# Designing a minibinder against DivK

The target is the bacterial polar-differentiation response regulator DivK.

Target sequence: MKKILIIEDNEKNLKLFSIITRSLGYEILTAENGAKGVAIAKKEFPRLVLILMDIQMPVMDGITALNMLKSDQRTAGIPVIALTSFAMAGDRKRLLAEGFTGYISKPIDKNQFLKSVKKTIKVSK

Starting binder: MTPEEREEIRRRARREAREVAREDPELVRNVLEQFEATLDNPGDFTEAERIYARAFYEELKRELA

Structure prediction before any mutation:
Amino acid sequence: MKKILIIEDNEKNLKLFSIITRSLGYEILTAENGAKGVAIAKKEFPRLVLILMDIQMPVMDGITALNMLKSDQRTAGIPVIALTSFAMAGDRKRLLAEGFTGYISKPIDKNQFLKSVKKTIKVSK
Amino acid sequence: MTPEEREEIRRRARREAREVAREDPELVRNVLEQFEATLDNPGDFTEAERIYARAFYEELKRELA
Repeated sequence: MKKILIIEDNEKNLKLFSIITRSLGYEILTAENGAKGVAIAKKEFPRLVLILMDIQMPVMDGITALNMLKSDQRTAGIPVIALTSFAMAGDRKRLLAEGFTGYISKPIDKNQFLKSVKKTIKVSK
Repeated sequence: MTPEEREEIRRRARREAREVAREDPELVRNVLEQFEATLDNPGDFTEAERIYARAFYEELKRELA
């Protein structure tokens, strides 16, 4: 069973992103912070096809969590889409240079969000 | 896709919609708006995704009526 992990510290956002992403038919795993998200990814890695990660989290930000995922062979190959409130053109380039597979700005639009998610999963295959 | 597979998708969507109906009203309204947009522009979605979205939306609206 293929799974998508969503890492987001804002409870309402986590619920919204989960509800919207379920429409794609994947099992949705959730984590309220980066440390928990990394732990879940290491446990579930054979079946994870994508990680959606808010980069602006307290305690462990998304950049730090990404680096931890990339440092472990088990999870390094899982595509990671950054979720962020900033949509400036320079931000996209920086996030890709850091190793994120893609970028989605908040507030999300379901159709555009799912289009980006599907594109990322399709390319990684 | 078989008729049985389509009905399984509908049952899942309805169950999940009923769970969502119990959430905060602001979240529920946002979810309805997002799913309505999918129904208005279904061309980018697979048959399975369209079946899910319609069943989810109809059930959620029914729960809020």

All structures and binding outcomes here come from computational predictions, not from measurements.

## The binder's middle helix

What does Gln34Leu do in helix 2 of the binder?

Result: Predicted affinity falls sharply. Gln34 rests against target Ile20 and Lys110 and hydrogen-bonds to the backbone of Ile108 and Lys110. Leucine keeps the packing and adds target Leu16, apparently too little in exchange for those bonds. The parent sequence, our best design so far, is replaced only when a mutant outperforms it.

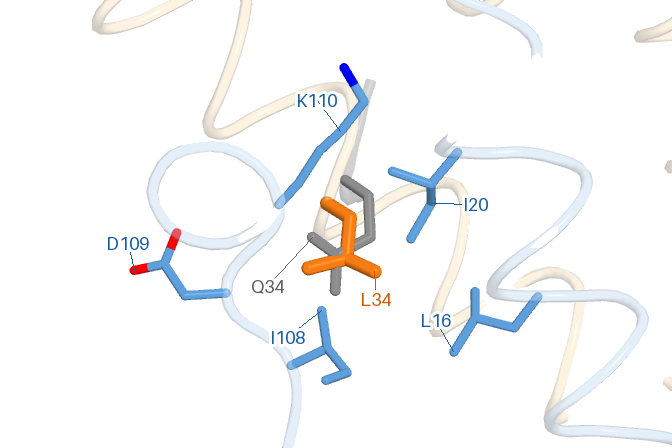
Gln34Leu near target Leu16, Ile20, Ile108 and Lys110, with the old side chain gray, the new one orange and the target blue. Dashes in these pictures mark polar contacts in a single prediction; the text follows the consensus of the predictions, so the two can differ.

How does Thr38Trp fare one turn further along?

Result: The calculation strongly disfavors it. Threonine's hydrogen bonds to target Lys110 and Asn111 give way to tryptophan packing against Ser23, Lys110 and Leu114. Binder Phe35 also loses target Ser23, which suggests crowding.

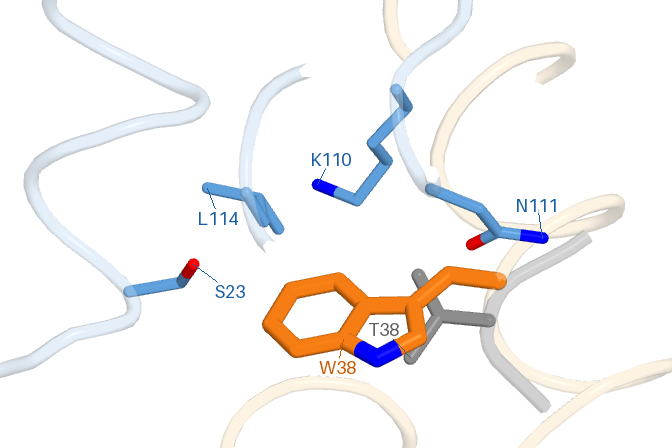
Thr38Trp with target Ser23, Lys110, Asn111 and Leu114.

## Across the binder's three helices

What happens when helix 1 takes both Arg12Ala and Glu16Asp?

Result: Predicted binding is reduced. Glu16 only grazes target Arg22, whereas aspartate forms a salt bridge with it. However, alanine gives up Arg12's hydrogen bond to the Arg22 backbone, and helix 2 loses some packing. The new charge pair seemingly cannot compensate.

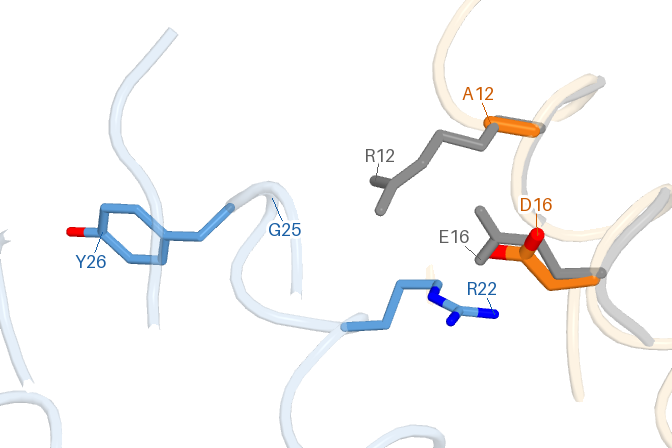
Arg12Ala and Glu16Asp near target Arg22, Gly25 and Tyr26.

What about Phe35Tyr in helix 2 with Glu49Ile in helix 3?

Result: The pair is predicted to be very damaging, and no reliable complex emerges. In the parent, Phe35 lies against target Ser23 and Lys110, while Glu49 touches Leu24 and pairs with Lys118. Either the added hydroxyl or the lost charge could be responsible.

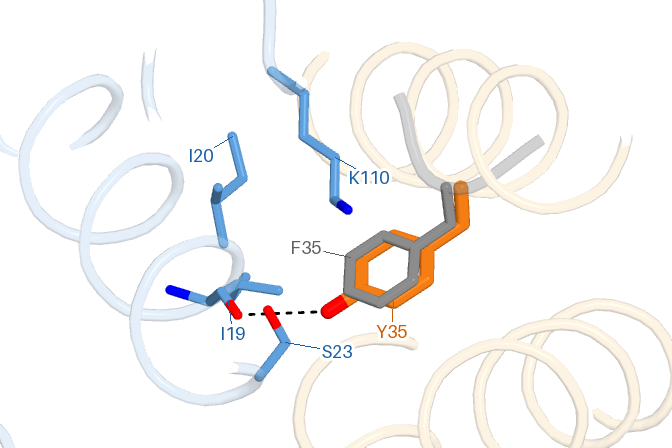
Phe35Tyr with target Ile19, Ile20, Ser23 and Lys110.

How do Val20Pro in helix 1 and Glu26Gln in helix 2 work together?

Result: Predicted affinity drops steeply, leaving the binder's placement uncertain. The parent's Val20 touches target Ile19, and its Glu26 pairs with Lys12. Proline may distort the helix, and neutral glutamine cannot form a salt bridge.

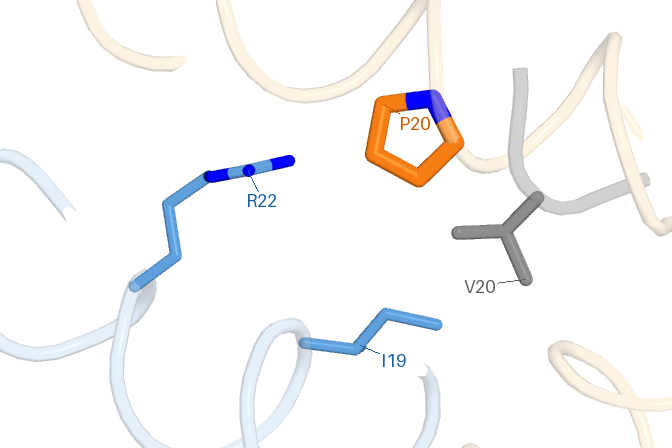
Val20Pro beside target Ile19 and Arg22.

What if Phe35Tyr comes with Asp24Val, in the binder's first loop?

Result: This is predicted to be very harmful, with no dependable binding mode. Valine lacks the charge that pairs Asp24 with target Lys12. Tyr35 is suspect after appearing in both this pair and the earlier one, but it is never tested alone.

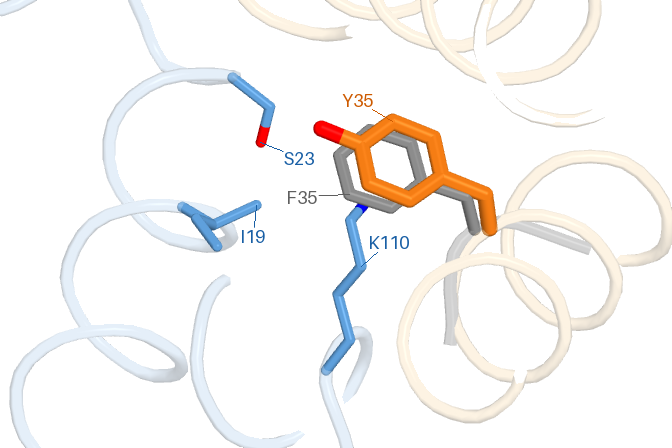
Phe35Tyr, laid onto the parent's pose, with target Ile19, Ser23 and Lys110.

Does Glu8Ala, early in helix 1, make a difference?

Result: Predicted binding is essentially unchanged. Neither side chain keeps steady contact with DivK, and the parent retains Glu8.

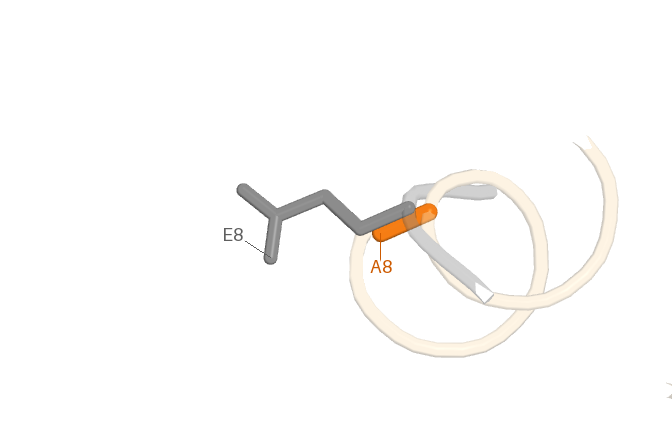
Glu8Ala, with no target residue close enough to draw.

What comes of combining Val31Ala in helix 2 with Glu49Asp?

Result: The calculation heavily disfavors the pair and cannot place the binder confidently. Both side chains get shorter. Alanine may fall short of Val31's partner, target Ile19, and aspartate may keep the charge without the reach to target Lys118.

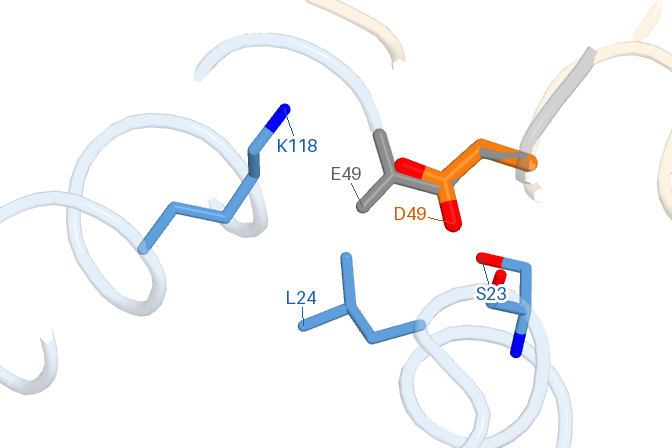
Glu49Asp, laid onto the parent's pose, with target Ser23, Leu24 and Lys118.

## The loops and their neighboring helices

How does Asn30Tyr in helix 2 fare with Asp44Gln in the second loop?

Result: Predicted binding is greatly reduced, and the complex is poorly defined. In the parent, Asn30 touches target Leu16, and the Asp44 backbone hydrogen-bonds to Lys118. Tyrosine may be too bulky, or the loop may need a negative charge near the target's lysines.

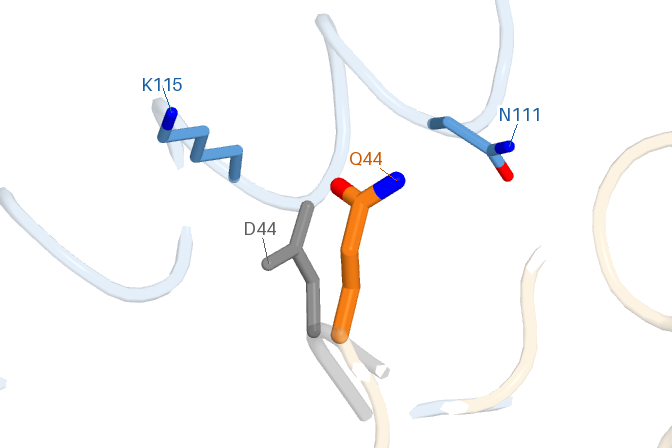
Asp44Gln near target Asn111 and Lys115.

What does Asp24Pro do in the first loop?

Result: It is predicted to be harmful. The salt bridge to target Lys12 disappears, and proline makes no lasting contact. Both the missing charge and the stiffer backbone may contribute.

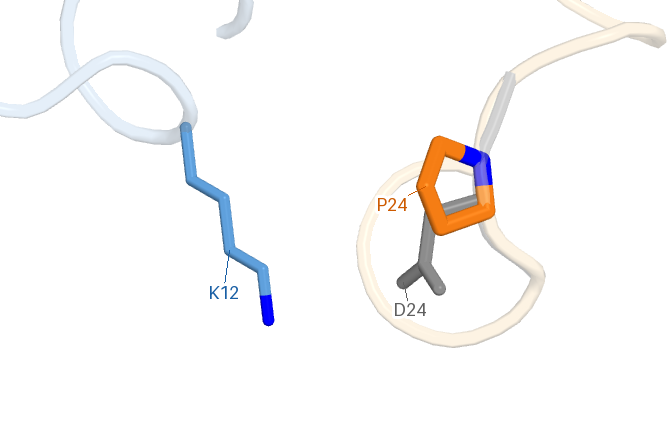
Asp24Pro near target Lys12.

And Phe45Tyr, in the second loop?

Result: Predicted affinity rises, and this mutant becomes the parent sequence. Phe45 packs against target Asn111 and Leu114. Tyrosine leaves Leu114 in this model but stays against Asn111 and hydrogen-bonds to it, suggesting that a ring with a polar tip suits this spot.

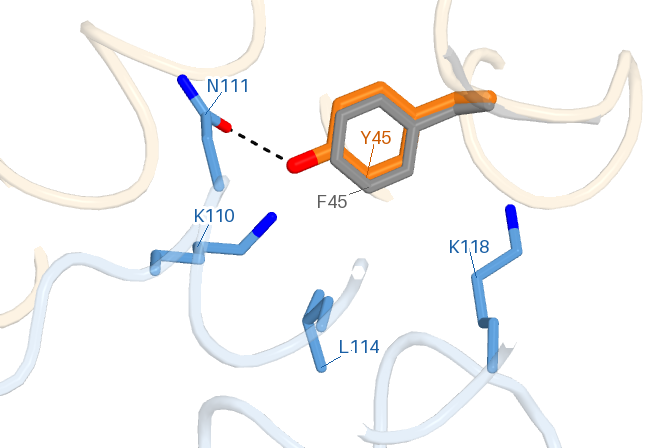
Phe45Tyr with target Lys110, Asn111, Leu114 and Lys118.

What follows from adding Glu16Arg in helix 1 and Asp44Ser in the loop?

Result: The pair is predicted to be severely damaging, with no trustworthy arrangement of the two proteins. Glu16 now rests on target Arg22, which could repel an incoming arginine. Serine also removes an acid near the target's lysines, so the cause is ambiguous.

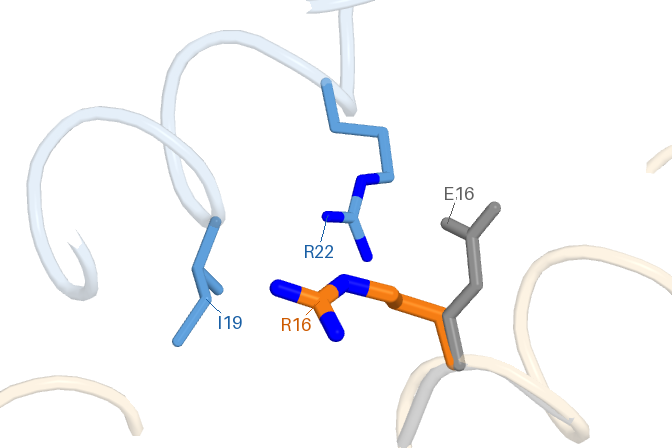
Glu16Arg, laid onto the parent's pose, with target Ile19 and Arg22.

## The face of helix 2

How do Asn30Gln and Gln34Phe act together?

Result: The calculation favors them, and both join Tyr45 in the parent sequence. Gln30 keeps the contact with target Leu16. Phe34 gives up glutamine's hydrogen bonds but extends its packing from target Ile20 and Lys110 to Phe113 and Leu114. The ring plausibly fills this hydrophobic patch better than leucine, though neither substitution is tested alone.

Binder Ala37, Asn41 and Asp44 gain contacts with target Lys110, Asn111 and Lys115, respectively. Meanwhile, binder Glu26 loses target Lys12, and binder Phe35 and Thr38 lose their links to Lys110.

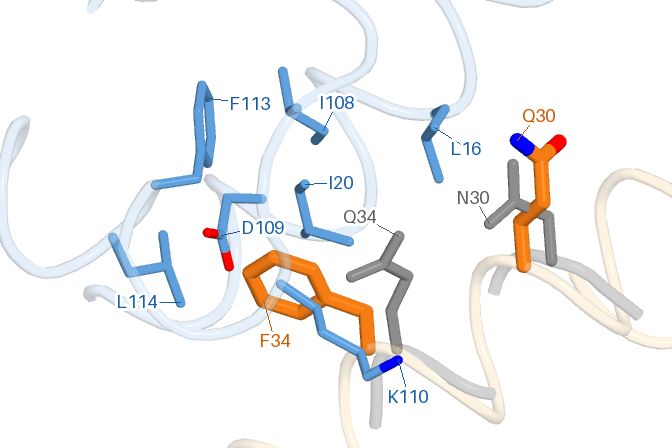
Asn30Gln and Gln34Phe with target Leu16, Ile20, Lys110, Phe113 and Leu114.

What does a hydroxyl on that ring do, in Phe34Tyr?

Result: Predicted binding is reduced, so Phe34 stays. Tyrosine keeps target Ile20 and Lys110, touches Ile108 and Asp109, and hydrogen-bonds to the Ile108 backbone. But it leaves Phe113 and Leu114, and binder Asn41 loses its bond to target Asn111. Hydrophobic packing seems worth more here than the new bond.

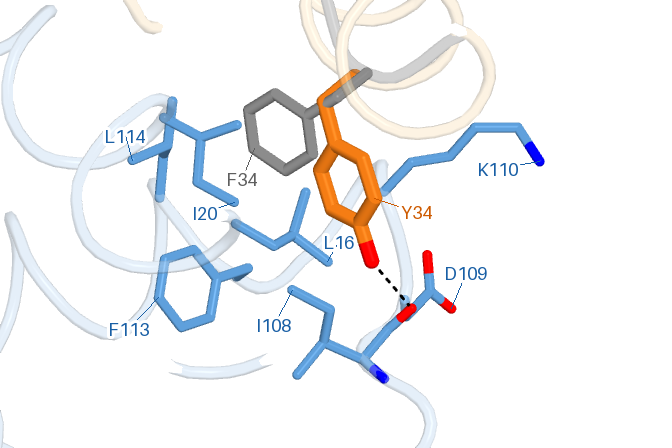
Phe34Tyr with target Ile20, Ile108, Asp109, Lys110, Phe113 and Leu114.

## Charged positions along the helices

How does Glu8Ala behave in the current parent?

Result: It is predicted to be harmless, without benefit, and is not kept. Position 8 still has no steady partner, although binder Phe34 picks up target Ile108.

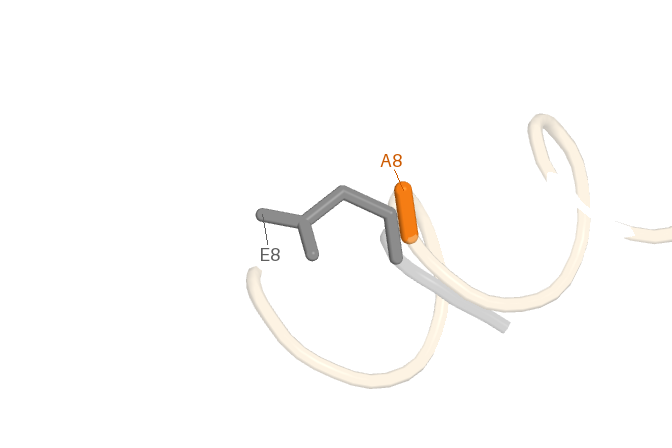
Glu8Ala, with no target residue near enough to show.

What about Glu26Asp in helix 2 with Leu64Ala at the end of helix 3?

Result: The pair is predicted to be tolerated but no better, so the parent stands. Asp26 forms a salt bridge with target Lys12 that Glu26 now lacks, to no evident advantage. Position 64 makes no regular contact either way.

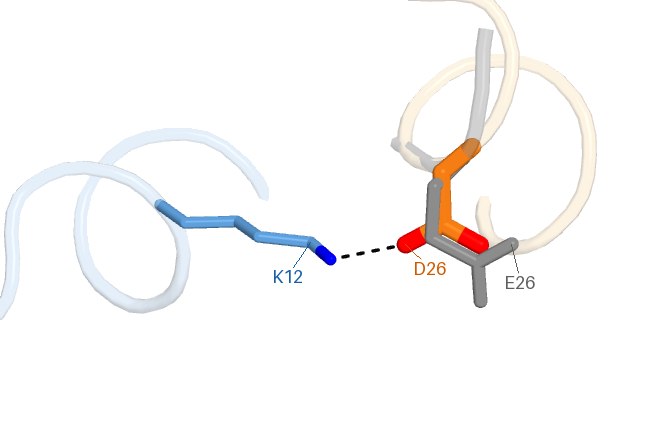
Glu26Asp near target Lys12.

What does Glu49Val do by itself in helix 3?

Result: Predicted affinity falls drastically, and no convincing complex forms. Short, neutral valine cannot reproduce glutamate's salt bridge to target Lys118 and may also miss Leu24. Together with the isoleucine and aspartate mutants, this suggests a need for both length and charge.

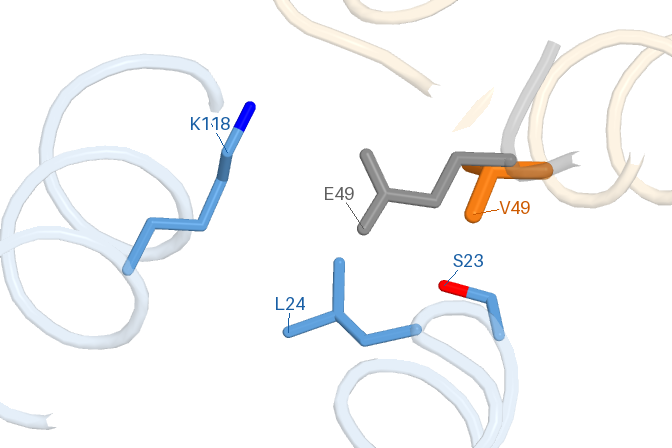
Glu49Val with target Ser23, Leu24 and Lys118.

And Glu26Asp on its own?

Result: Predicted binding is about the same, and Glu26 remains. Neither acid holds a steady contact this time, so the earlier Asp26 salt bridge looks unreliable. Binder Phe34 trades target Leu114 for Ile108 and Asp109 without an evident effect.

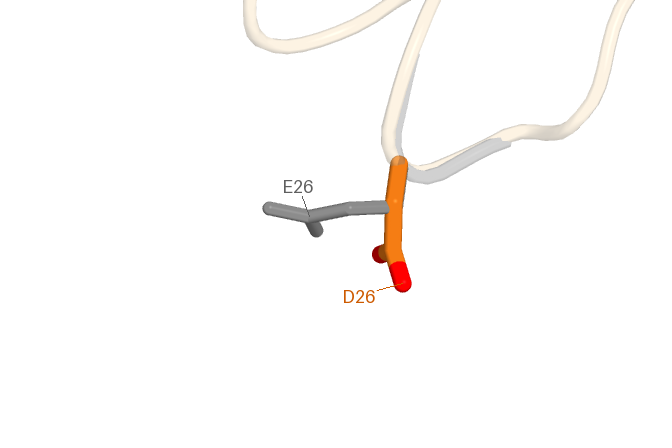
Glu26Asp, with no target residue within drawing range.

## The whole interface

The best design carries Asn30Gln, Gln34Phe and Phe45Tyr. Its predicted binding is far better than the starting binder's, and its interface is modelled with confidence.

Final binder: MTPEEREEIRRRARREAREVAREDPELVRQVLEFFEATLDNPGDYTEAERIYARAFYEELKRELA

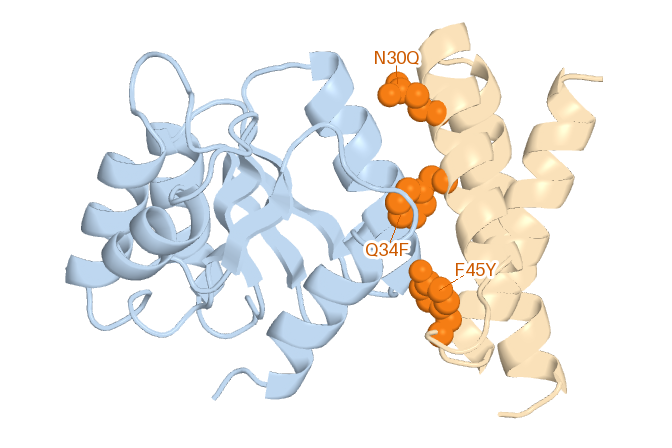
The final complex, with the target pale blue, the binder pale orange and the substituted side chains as orange spheres.

The predictions favor a hydrophobic center. Binder Phe34 covers target Ile20, Phe113, Leu114 and Lys110, while Leu27 and Gln30 meet Leu16. Binder Val20 and Val31 cover target Ile19, and Phe35 and Tyr52 rest on Ser23. Position 45 favors tyrosine, although in the final model it packs on target Leu114 without the earlier hydrogen bond. Target Asn111 bonds to binder Asn41 instead.

Around this center, the models pair binder acids with target lysines: Glu23 with Lys15, Asp44 with Lys115 and Glu49 with Lys118. Glu49 has the clearest support, since replacing it alone is predicted to be so damaging. Positions 8, 26 and 64 accept the substitutions that leave their neighbors in the interface intact, namely Glu8Ala, Glu26Asp and Leu64Ala.

The calculations argue against leucine or tyrosine at 34, tryptophan at 38, proline at 24 and valine at 49. Proline at 20, tyrosine at 35, arginine at 16 and loss of the acid at 44 also warrant caution, though that evidence comes only from paired substitutions.